# Editing a minibinder against a core-binding domain protein

The starting design is a 94-residue minibinder that sits against its target with an extended N-terminal segment and two helices. The target is a core-binding (CB) domain-containing protein from an Actinomycetota bacterium, possibly just one domain of it.

Target sequence: MAPAPWDPENPLEFEATHPYVRTFWTAYVGPSAVADYLRLVRAAEKDSAIKRPRSLASLARHQLARVTKQGLEVRMTVPPLSVAQVMRLTPSVRRMHAAWRIQHPR

Starting binder sequence: NKRVRFVDDDDDDGAENLFFQVIAQLSPEEQEFGLEVLEMIDSEEDRARLKAIFKKYSKKKLKKAYKKLFKLKKKNGGFKSAEEFVNAFKKLVQ

Backbone model:
């Protein structure tokens, strides 16, 4: 299944548990949202039911989850933050992200 | 992408499933509002009232009422409680 269409020109995606997600997506959407997202991914992988987390609206806004006629779906892989998203990070986190990009070129 | 199942869906026609069916056809902003509302509804009484509304009216009426609720949310900054939302929804769908 193709990733969400927010940036088709950047096809690199990460496993939900990848250190990039835990560092930079956490900085962007907050730790509660990432924790909820990881719980949803784990439940989806195991095809198990979970208690509805509180971050669904945030996850949908940031396209890590989406509403369908059949219910809620979550991305199983996570794209890198866009340029616009990176610019919303604090200066220190932006520098960490720039360093990460140098160490992990396309 | 994979579908997520929630424990609150003990019934195939639970309020969350009906709500998802209605809002799935709407804009991302309207869907986000719907998910915010679901976060507010945490009592069995409010869930039952919402389910009764969704079972009583057609999906077309439900969608129309929901769009009016979204306009009210934009003008008024949101609803202060689940009870306020459900009361307004019931009036608008009638």
């Amino acid at each position: 299944m193709a990733p969400a269409p927010w940036d088709p020109e950047n096809p690199l995606e990460f496993e939900a548990t990848h250190p990039y997600v835990r560092t930079f997506w956490t900085a962007y959407v907050g730790p509660s949202a990432v924790a909820d997202y990881l719980r949803l991914v784990r439940a989806a992988e195991k095809d198990s039911a979970i208690k509805r987390p509180r971050s669904l609206a945030s996850l949908a806004r940031h396209q890590l989850a989406r509403v369908t006629k059949q219910g809620l779906e979550v991305r199983m892989t996570v794209p890198p933050l866009s340029v616009a998203q990176v610019m919303r990070l604090t200066p220190s986190v932006r520098r960490m992200h720039a360093a990460w990009r140098i160490q992990h070129p396309r | 992408n994979k579908r997520v199942r929630f424990v609150d869906d003990d019934d195939d026609d639970g309020a969350e499933n009906l709500f998802f069916q209605v809002i799935a056809q709407l804009s991302p902003e309207e869907q986000e509002f719907g998910l915010e509302v679901l976060e507010m509804i945490d009592s069995e009484e409010d869930r039952a009232r919402l389910k009764a509304i969704f079972k009583k009216y057609s999906k077309k009426k439900l969608k129309k009422a929901y769009k009016k609720l979204f306009k009210l949310k934009k003008k008024n900054g949101g609803f202060k409680s689940a009870e306020e939302f459900v009361n307004a929804f019931k009036k608008l769908v009638q």

The binder's first seven residues run along the target, making backbone hydrogen bonds to target Ile50, Leu72 and Val74. Its first two helices gather around target Val67 and reach target Arg52 and Arg61. All structures and binding outcomes here are computed, and none has been measured. Each trial edits the current lead, the best design so far, and is compared with it.

## Trial 1: asparagine 1 to serine

How would you categorise this edit at the binder's N-terminus?

It is predicted to be roughly affinity-neutral. Asn1 rests against target Glu73 and Val74, whereas serine hydrogen-bonds to Glu73 and touches target Trp6. The exchange appears about even, and the starting design remains the current lead.

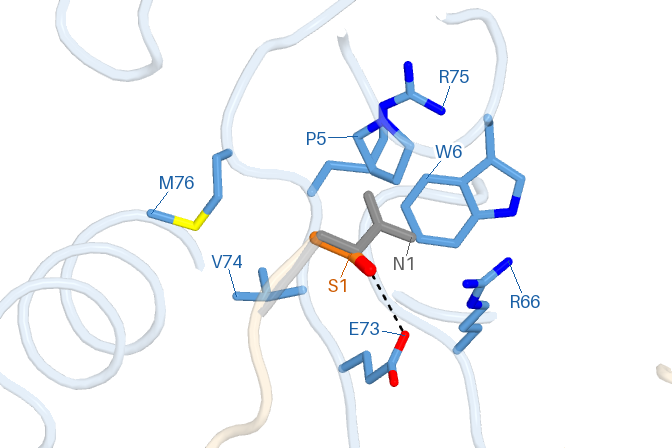
Asparagine 1 to serine near target Trp6, Glu73 and Val74, with the old side chain gray, the new one orange and target residues blue. Each close-up shows one of several predicted models, with close polar atoms joined by dashes; the text counts only contacts that most of the models share.

## Trial 2: glutamine 25 to glutamate

What is the verdict on this edit in the loop after the binder's first helix?

Favourable: predicted binding improves. Gln25 already lies against target Lys69, and glutamate keeps that contact while adding a salt bridge. Binder Leu35 also gains contact with target Leu72. Placing a negative charge beside the lysine probably helps, and Glu25 is carried forward.

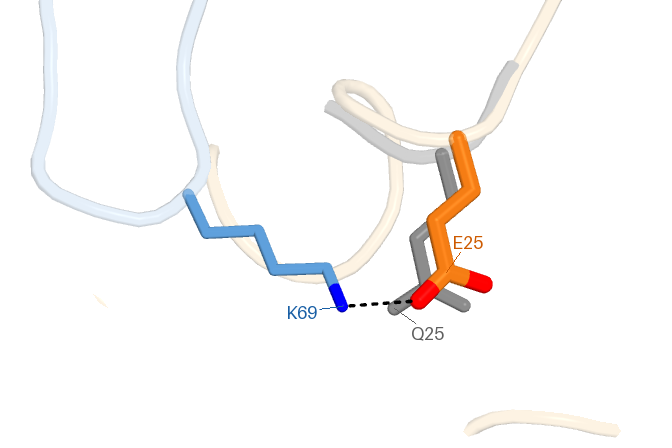
Glutamine 25 to glutamate, beside target Lys69.

## Trial 3: phenylalanine 20 to leucine and glutamate 32 to isoleucine

If you edited the binder's first and second helices this way, what would you anticipate?

A decline in predicted binding. Leu20 keeps phenylalanine's contact with target Val67 but misses Gly71. Ile32 touches target Ala60 and Arg61 but cannot form glutamate's salt bridge, although binder Glu36 now pairs with Arg61. Either edit could be responsible, and neither is kept.

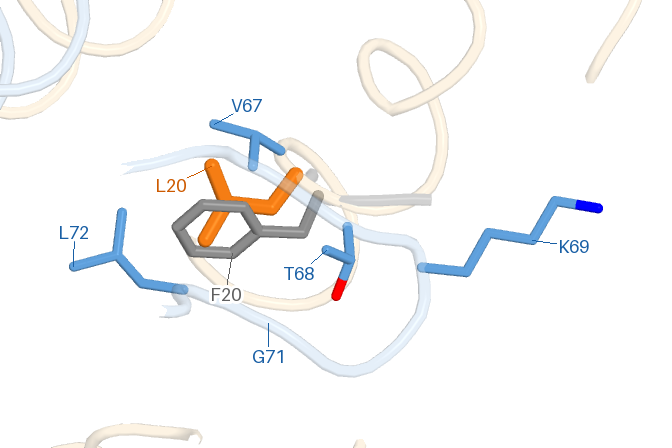
Phenylalanine 20 to leucine, near target Val67, Gly71 and Leu72.

## Trial 4: glutamate 39 to aspartate

How would you classify shortening this acid in the binder's second helix?

As about neutral for predicted affinity. Aspartate retains the charge and the contact with target Arg54, but loses glutamate's hydrogen bond to the backbone of target Ala57. That bond seems dispensable here, and the current lead stays.

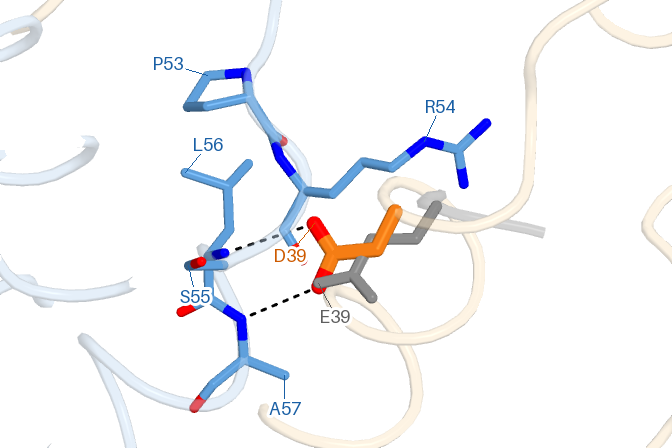
Glutamate 39 to aspartate, near target Arg54 and Ala57.

## Trial 5: aspartate 9 to phenylalanine

What is your verdict on an aromatic ring in the binder's acidic loop?

Neutral, with modelled binding about the same. Asp9 forms a salt bridge with target Arg52, which phenylalanine only grazes. Binder Ile41 gains a backbone hydrogen bond to that arginine, perhaps offsetting the loss. The edit is not adopted.

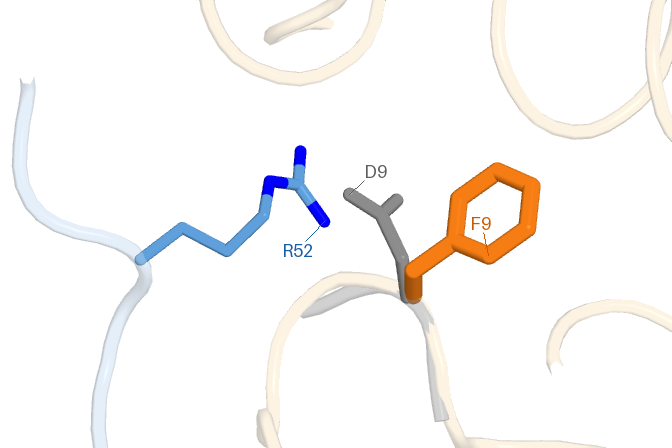
Aspartate 9 to phenylalanine, beside target Arg52.

## Trial 6: isoleucine 23 to threonine

What would you expect from this edit in the binder's first helix?

A large decline in predicted binding. Ile23 packs against target Val67, while the smaller, more polar threonine hardly reaches it. This suggests that the valine needs a substantial hydrophobic partner here. The current lead keeps Ile23.

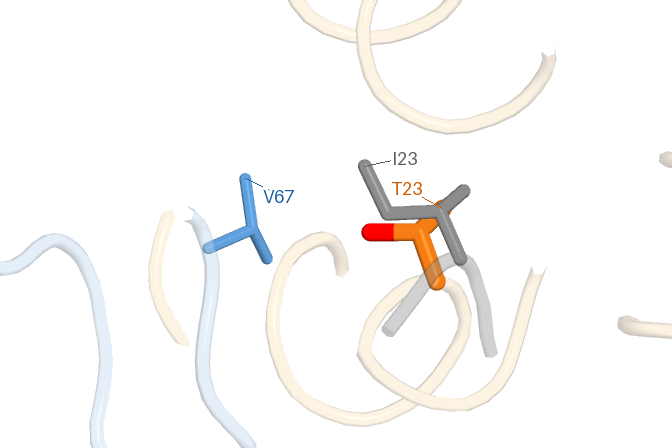
Isoleucine 23 to threonine, beside target Val67.

## Trial 7: glutamate 32 to lysine

Which category fits this charge reversal in the binder's second helix?

Strongly affinity-reducing, by prediction. Glu32 touches target Ala57 and forms a salt bridge with Arg61. The lysine variant has no reliable placement on the target, so its contacts cannot be read. Replacing attraction to Arg61 with repulsion is a likely cause, and Glu32 stays.

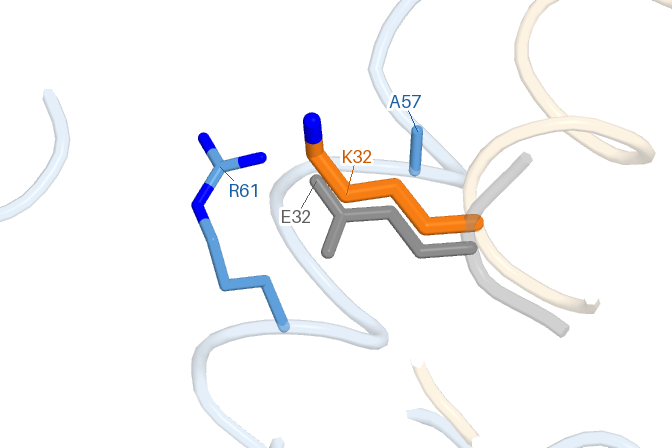
Glutamate 32 to lysine, with target Ala57 and Arg61.

## Trial 8: asparagine 1 to leucine

What is the verdict on a hydrophobic first residue in the binder?

Unfavourable, with weaker predicted binding. Leucine keeps asparagine's contacts with target Glu73 and Val74 and also reaches Arg66 and Arg75. These largely charged neighbours may suit it poorly, but the added contacts alone do not explain the decline. The edit is dropped.

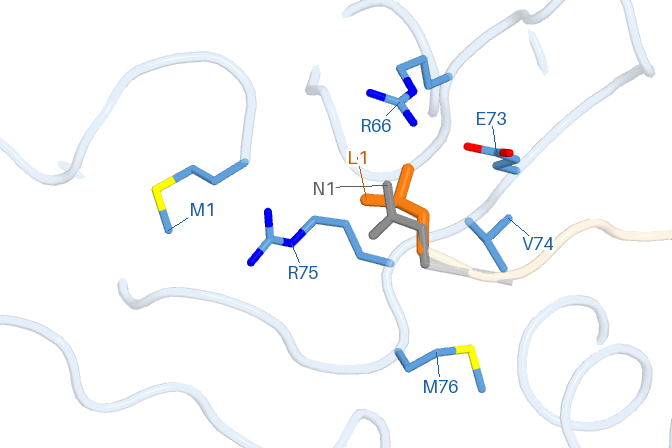
Asparagine 1 to leucine, near target Arg66, Glu73, Val74 and Arg75.

## Trial 9: phenylalanine 6 to leucine

If you tried this in the binder's N-terminal segment, what would you anticipate?

A decline in computed binding. Phe6 nestles among target Leu40, Ile50, Arg52, Leu56 and Leu72. Leucine loses touch with Leu40 and Leu56, so it probably underfills this mostly hydrophobic pocket. Phe6 is retained.

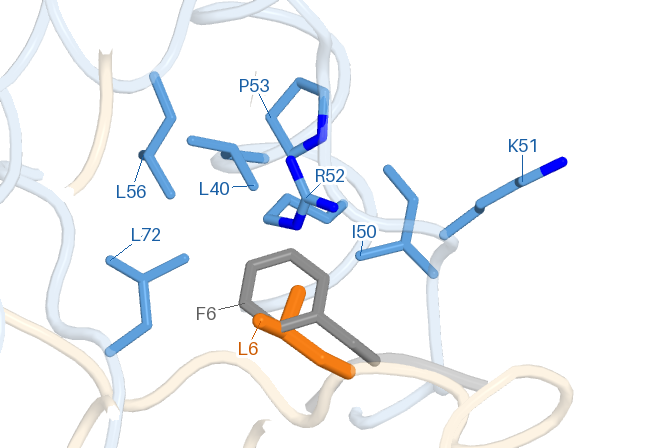
Phenylalanine 6 to leucine, among target Leu40, Ile50, Arg52, Leu56 and Leu72.

## Trial 10: glutamine 31 to leucine

How would you categorise this edit in the binder's second helix?

It is predicted to reduce affinity sharply. Gln31 lies against target Val67, but the leucine variant yields no trustworthy pose. Glutamine's amide may matter, since it hydrogen-bonds to the Val67 backbone in the previous trial's model and leucine's side chain cannot. Gln31 stays.

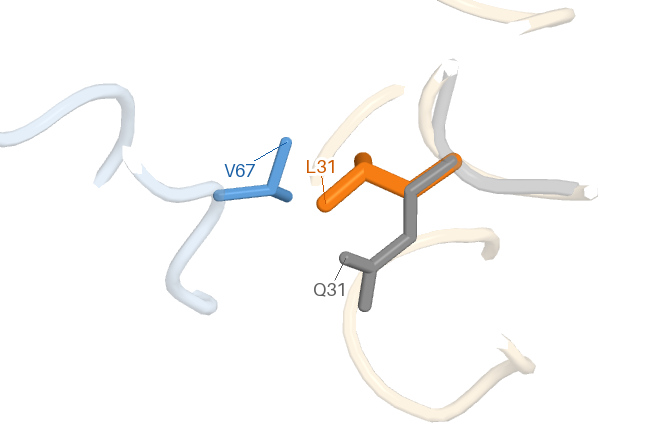
Glutamine 31 to leucine near target Val67, with the variant laid onto the earlier design's pose.

## Trial 11: asparagine 1 to serine and glutamate 39 to aspartate

What is the verdict on combining these binder edits?

Favourable, with better predicted binding. Ser1 trades asparagine's packing for a hydrogen bond to target Glu73. Asp39 keeps glutamate's contact with target Arg54 and its bond to the Ala57 backbone, and adds contact with Ser55 and a bond to the Leu56 backbone. Each edit was about neutral alone, so the credit belongs to the pair. Both join Glu25 in the current lead.

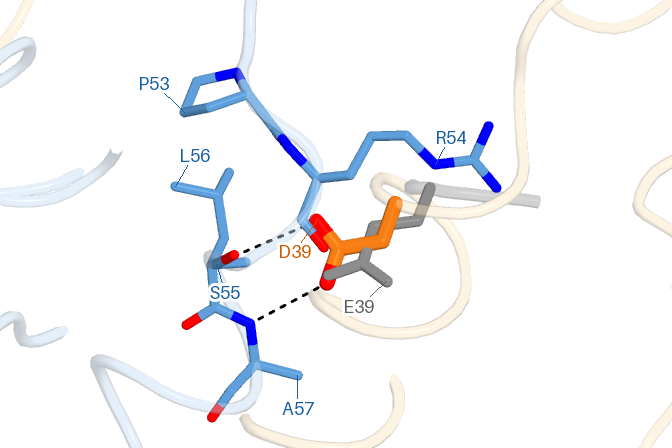
Glutamate 39 to aspartate, beside the target stretch from Pro53 to Ala57.

## Trial 12: asparagine 17 to methionine

What outcome would you anticipate from this edit in the binder's first helix?

An improvement in predicted binding. Asn17 only brushes target Lys69 and Gln70, and methionine makes no consistent target contact. Elsewhere, binder Val4 gains packing with target Leu72, and binder Pro28 meets target Arg61 and Gln63. Binder Glu25 loses its salt bridge, and binder Asp39 loses some contacts.

The benefit may be indirect, perhaps because methionine suits a helix better, but the contacts do not settle this. Met17 is carried forward.

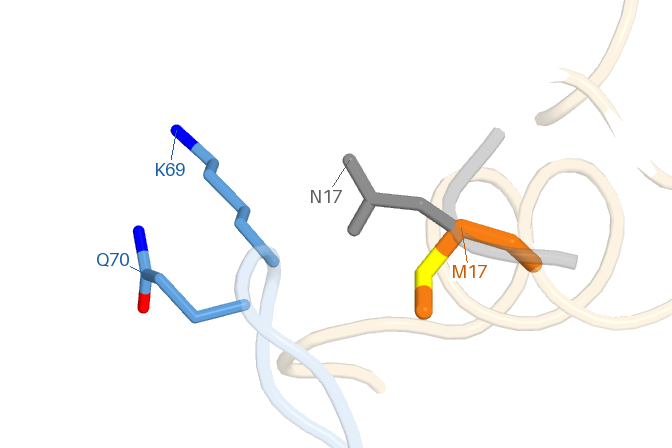
Asparagine 17 to methionine, near target Lys69 and Gln70.

## Trial 13: lysine 2 to leucine and glutamate 32 to lysine

How would you classify this pair of binder edits?

As strongly affinity-reducing in the prediction. Lys2 lies against target Ala44 and Met76, with a backbone hydrogen bond to Val74, while Glu32 pairs with target Arg61. The variant cannot be placed with confidence. Lys32 alone did similar damage earlier, so the effect of Leu2 is unknown. Neither edit is kept.

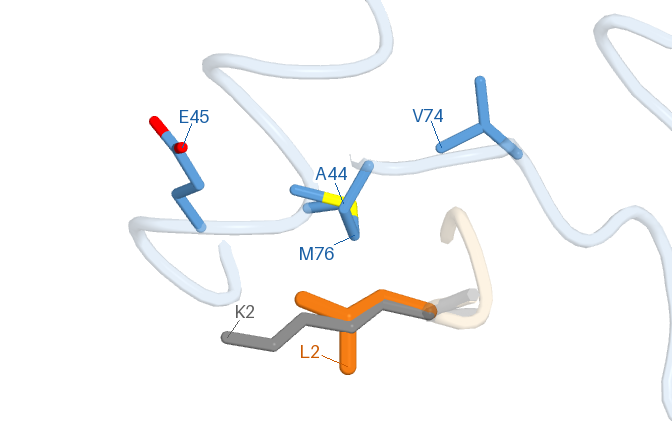
Lysine 2 to leucine, with target Ala44, Glu45, Val74 and Met76.

## Trial 14: serine 1 to asparagine

What is the verdict on restoring the binder's original first residue?

Very unfavourable, with much weaker predicted binding. Asparagine touches target Glu73, Val74 and Arg75 but lacks serine's hydrogen bond to Glu73. That bond may matter more now, although the contacts do not explain why a swap that was neutral in the starting design has become so costly. Ser1 stays.

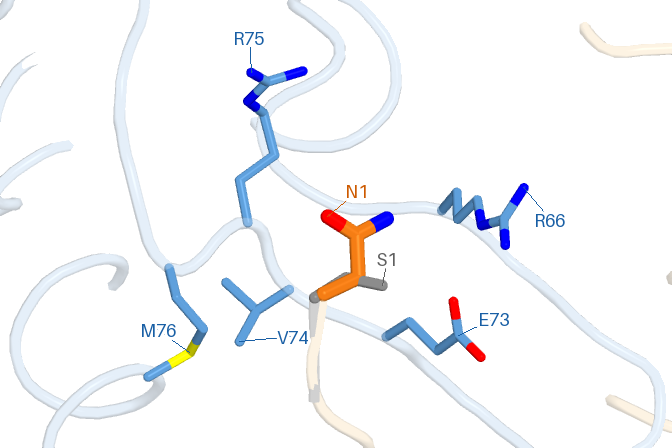
Serine 1 to asparagine, near target Glu73, Val74 and Arg75.

## Trial 15: proline 28 to glutamine and glutamate 36 to histidine

If you made both edits in the binder's second helix, what would you expect?

A steep decline in modelled binding. Gln28 exchanges proline's packing against target Arg61 and Gln63 for a hydrogen bond to the Ala60 backbone. Residue 36 only skims target Ala57 in either form. Binder Gln31 also loses its bond to the target Val67 backbone. The helix may sit less well, but the blame cannot be divided, and both edits are dropped.

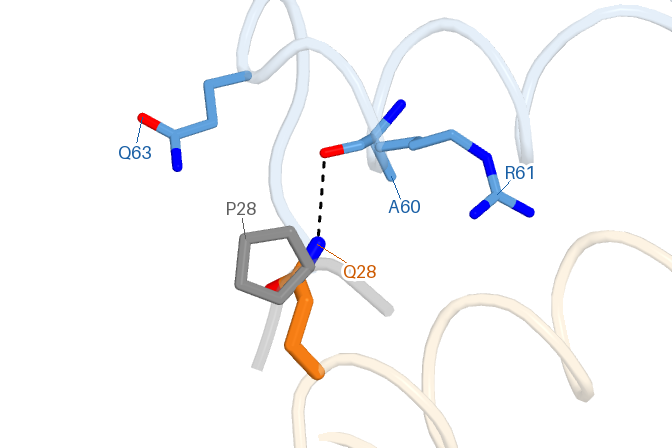
Proline 28 to glutamine, near target Ala60, Arg61 and Gln63.

## Trial 16: phenylalanine 19 to tyrosine

Which category fits adding a hydroxyl here in the binder's first helix?

Roughly affinity-neutral, as computed. Neither ring makes lasting contact with the target. Other contacts shift: binder Glu25 regains its salt bridge to target Lys69, while binder Glu16 loses its bridge to target Arg52. The changes seem to balance, and the current lead stands.

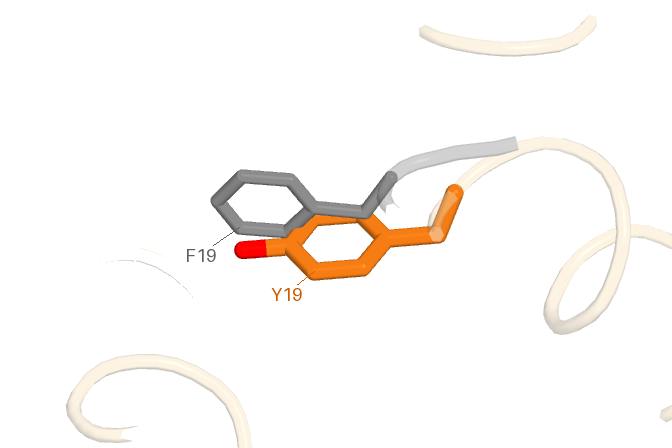
Phenylalanine 19 to tyrosine, with no target residue close enough to be drawn.

## Trial 17: arginine 5 to glycine and glutamate 29 to lysine

What is your verdict on editing the binder's N-terminal segment and second helix together?

Unfavourable: predicted binding weakens. Gly5 preserves the backbone hydrogen bond with target Ile50, but gives up arginine's salt bridge and hydrogen bond to Asp47 and its contact with Ala49. Lys29 loses glutamate's contact with target Arg61, possibly through charge repulsion. Either edit could account for the result, and neither is adopted.

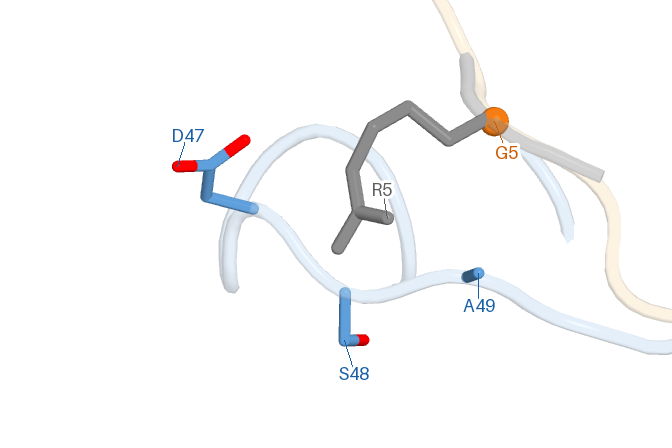
Arginine 5 to glycine, beside target Asp47, Ser48 and Ala49.

## Trial 18: lysine 2 to glutamate and glutamine 31 to histidine

What would you anticipate from these two binder edits?

A large decline in predicted binding, with no dependable pose. Before the edits, Lys2 contacts target Ala44, Val74 and Met76, and Gln31 hydrogen-bonds to the target Val67 backbone. Glu2 might be repelled by nearby target Glu45, and histidine might not reproduce glutamine's bond. The effects cannot be separated, and the current lead stays.

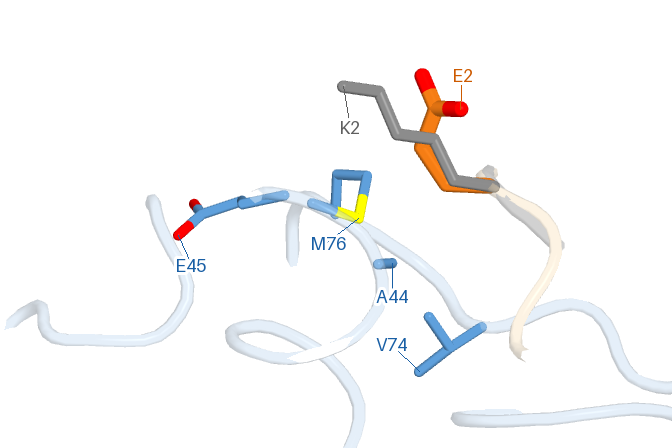
Lysine 2 to glutamate, with target Ala44, Glu45, Val74 and Met76.

## The final design

The best design is the one from trial 12, carrying Ser1, Met17, Glu25 and Asp39. It is predicted to bind far better than the starting design, and its interface is modelled with confidence. In this model, Glu25 makes a backbone hydrogen bond with target Val67, and Asp39 forms a salt bridge with target Arg52. Both now have different partners from those seen when they were adopted.

Final binder sequence: SKRVRFVDDDDDDGAEMLFFQVIAELSPEEQEFGLEVLDMIDSEEDRARLKAIFKKYSKKKLKKAYKKLFKLKKKNGGFKSAEEFVNAFKKLVQ

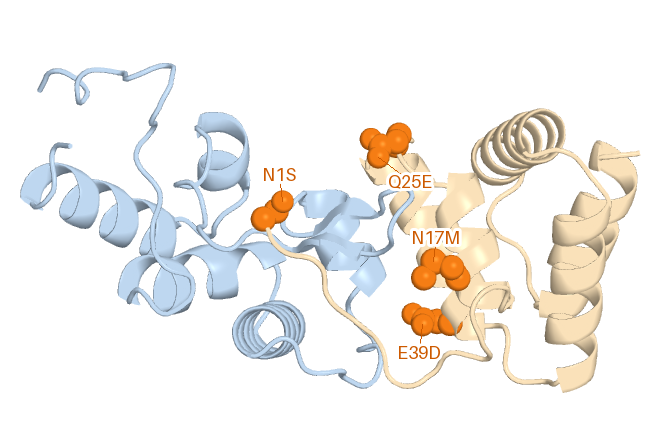
The whole final complex, with the target pale blue, the binder pale orange and the side chains that differ from the start as orange spheres.

## What this target wants from a binder

The predictions favor an extended binder segment whose backbone pairs with target Ile50, Leu72 and Val74. Along it, they prefer a large aromatic residue at binder position 6 and, in the final design, a small hydrogen-bonding serine at position 1 beside target Glu73. Binder Lys2, Val4, Arg5 and Val7 also carry this edge, though none is tested alone.

Around target Val67, the models favor hydrophobic bulk at binder position 23 and glutamine at 31, with Phe20 and Leu35 completing the patch. The target's basic surface appears to suit acidic binder residues: Glu32 for Arg61, Glu16 and Asp39 for Arg52, and Glu25 near Lys69. Methionine is preferred to asparagine at binder position 17 despite making no steady contact.

The predictions argue against a positive charge at binder position 32, a smaller side chain at 6 or 23, and leucine at 1 or 31. They also caution against judging an edit by added contacts alone, or assuming that a neutral edit stays neutral once the rest of the binder changes.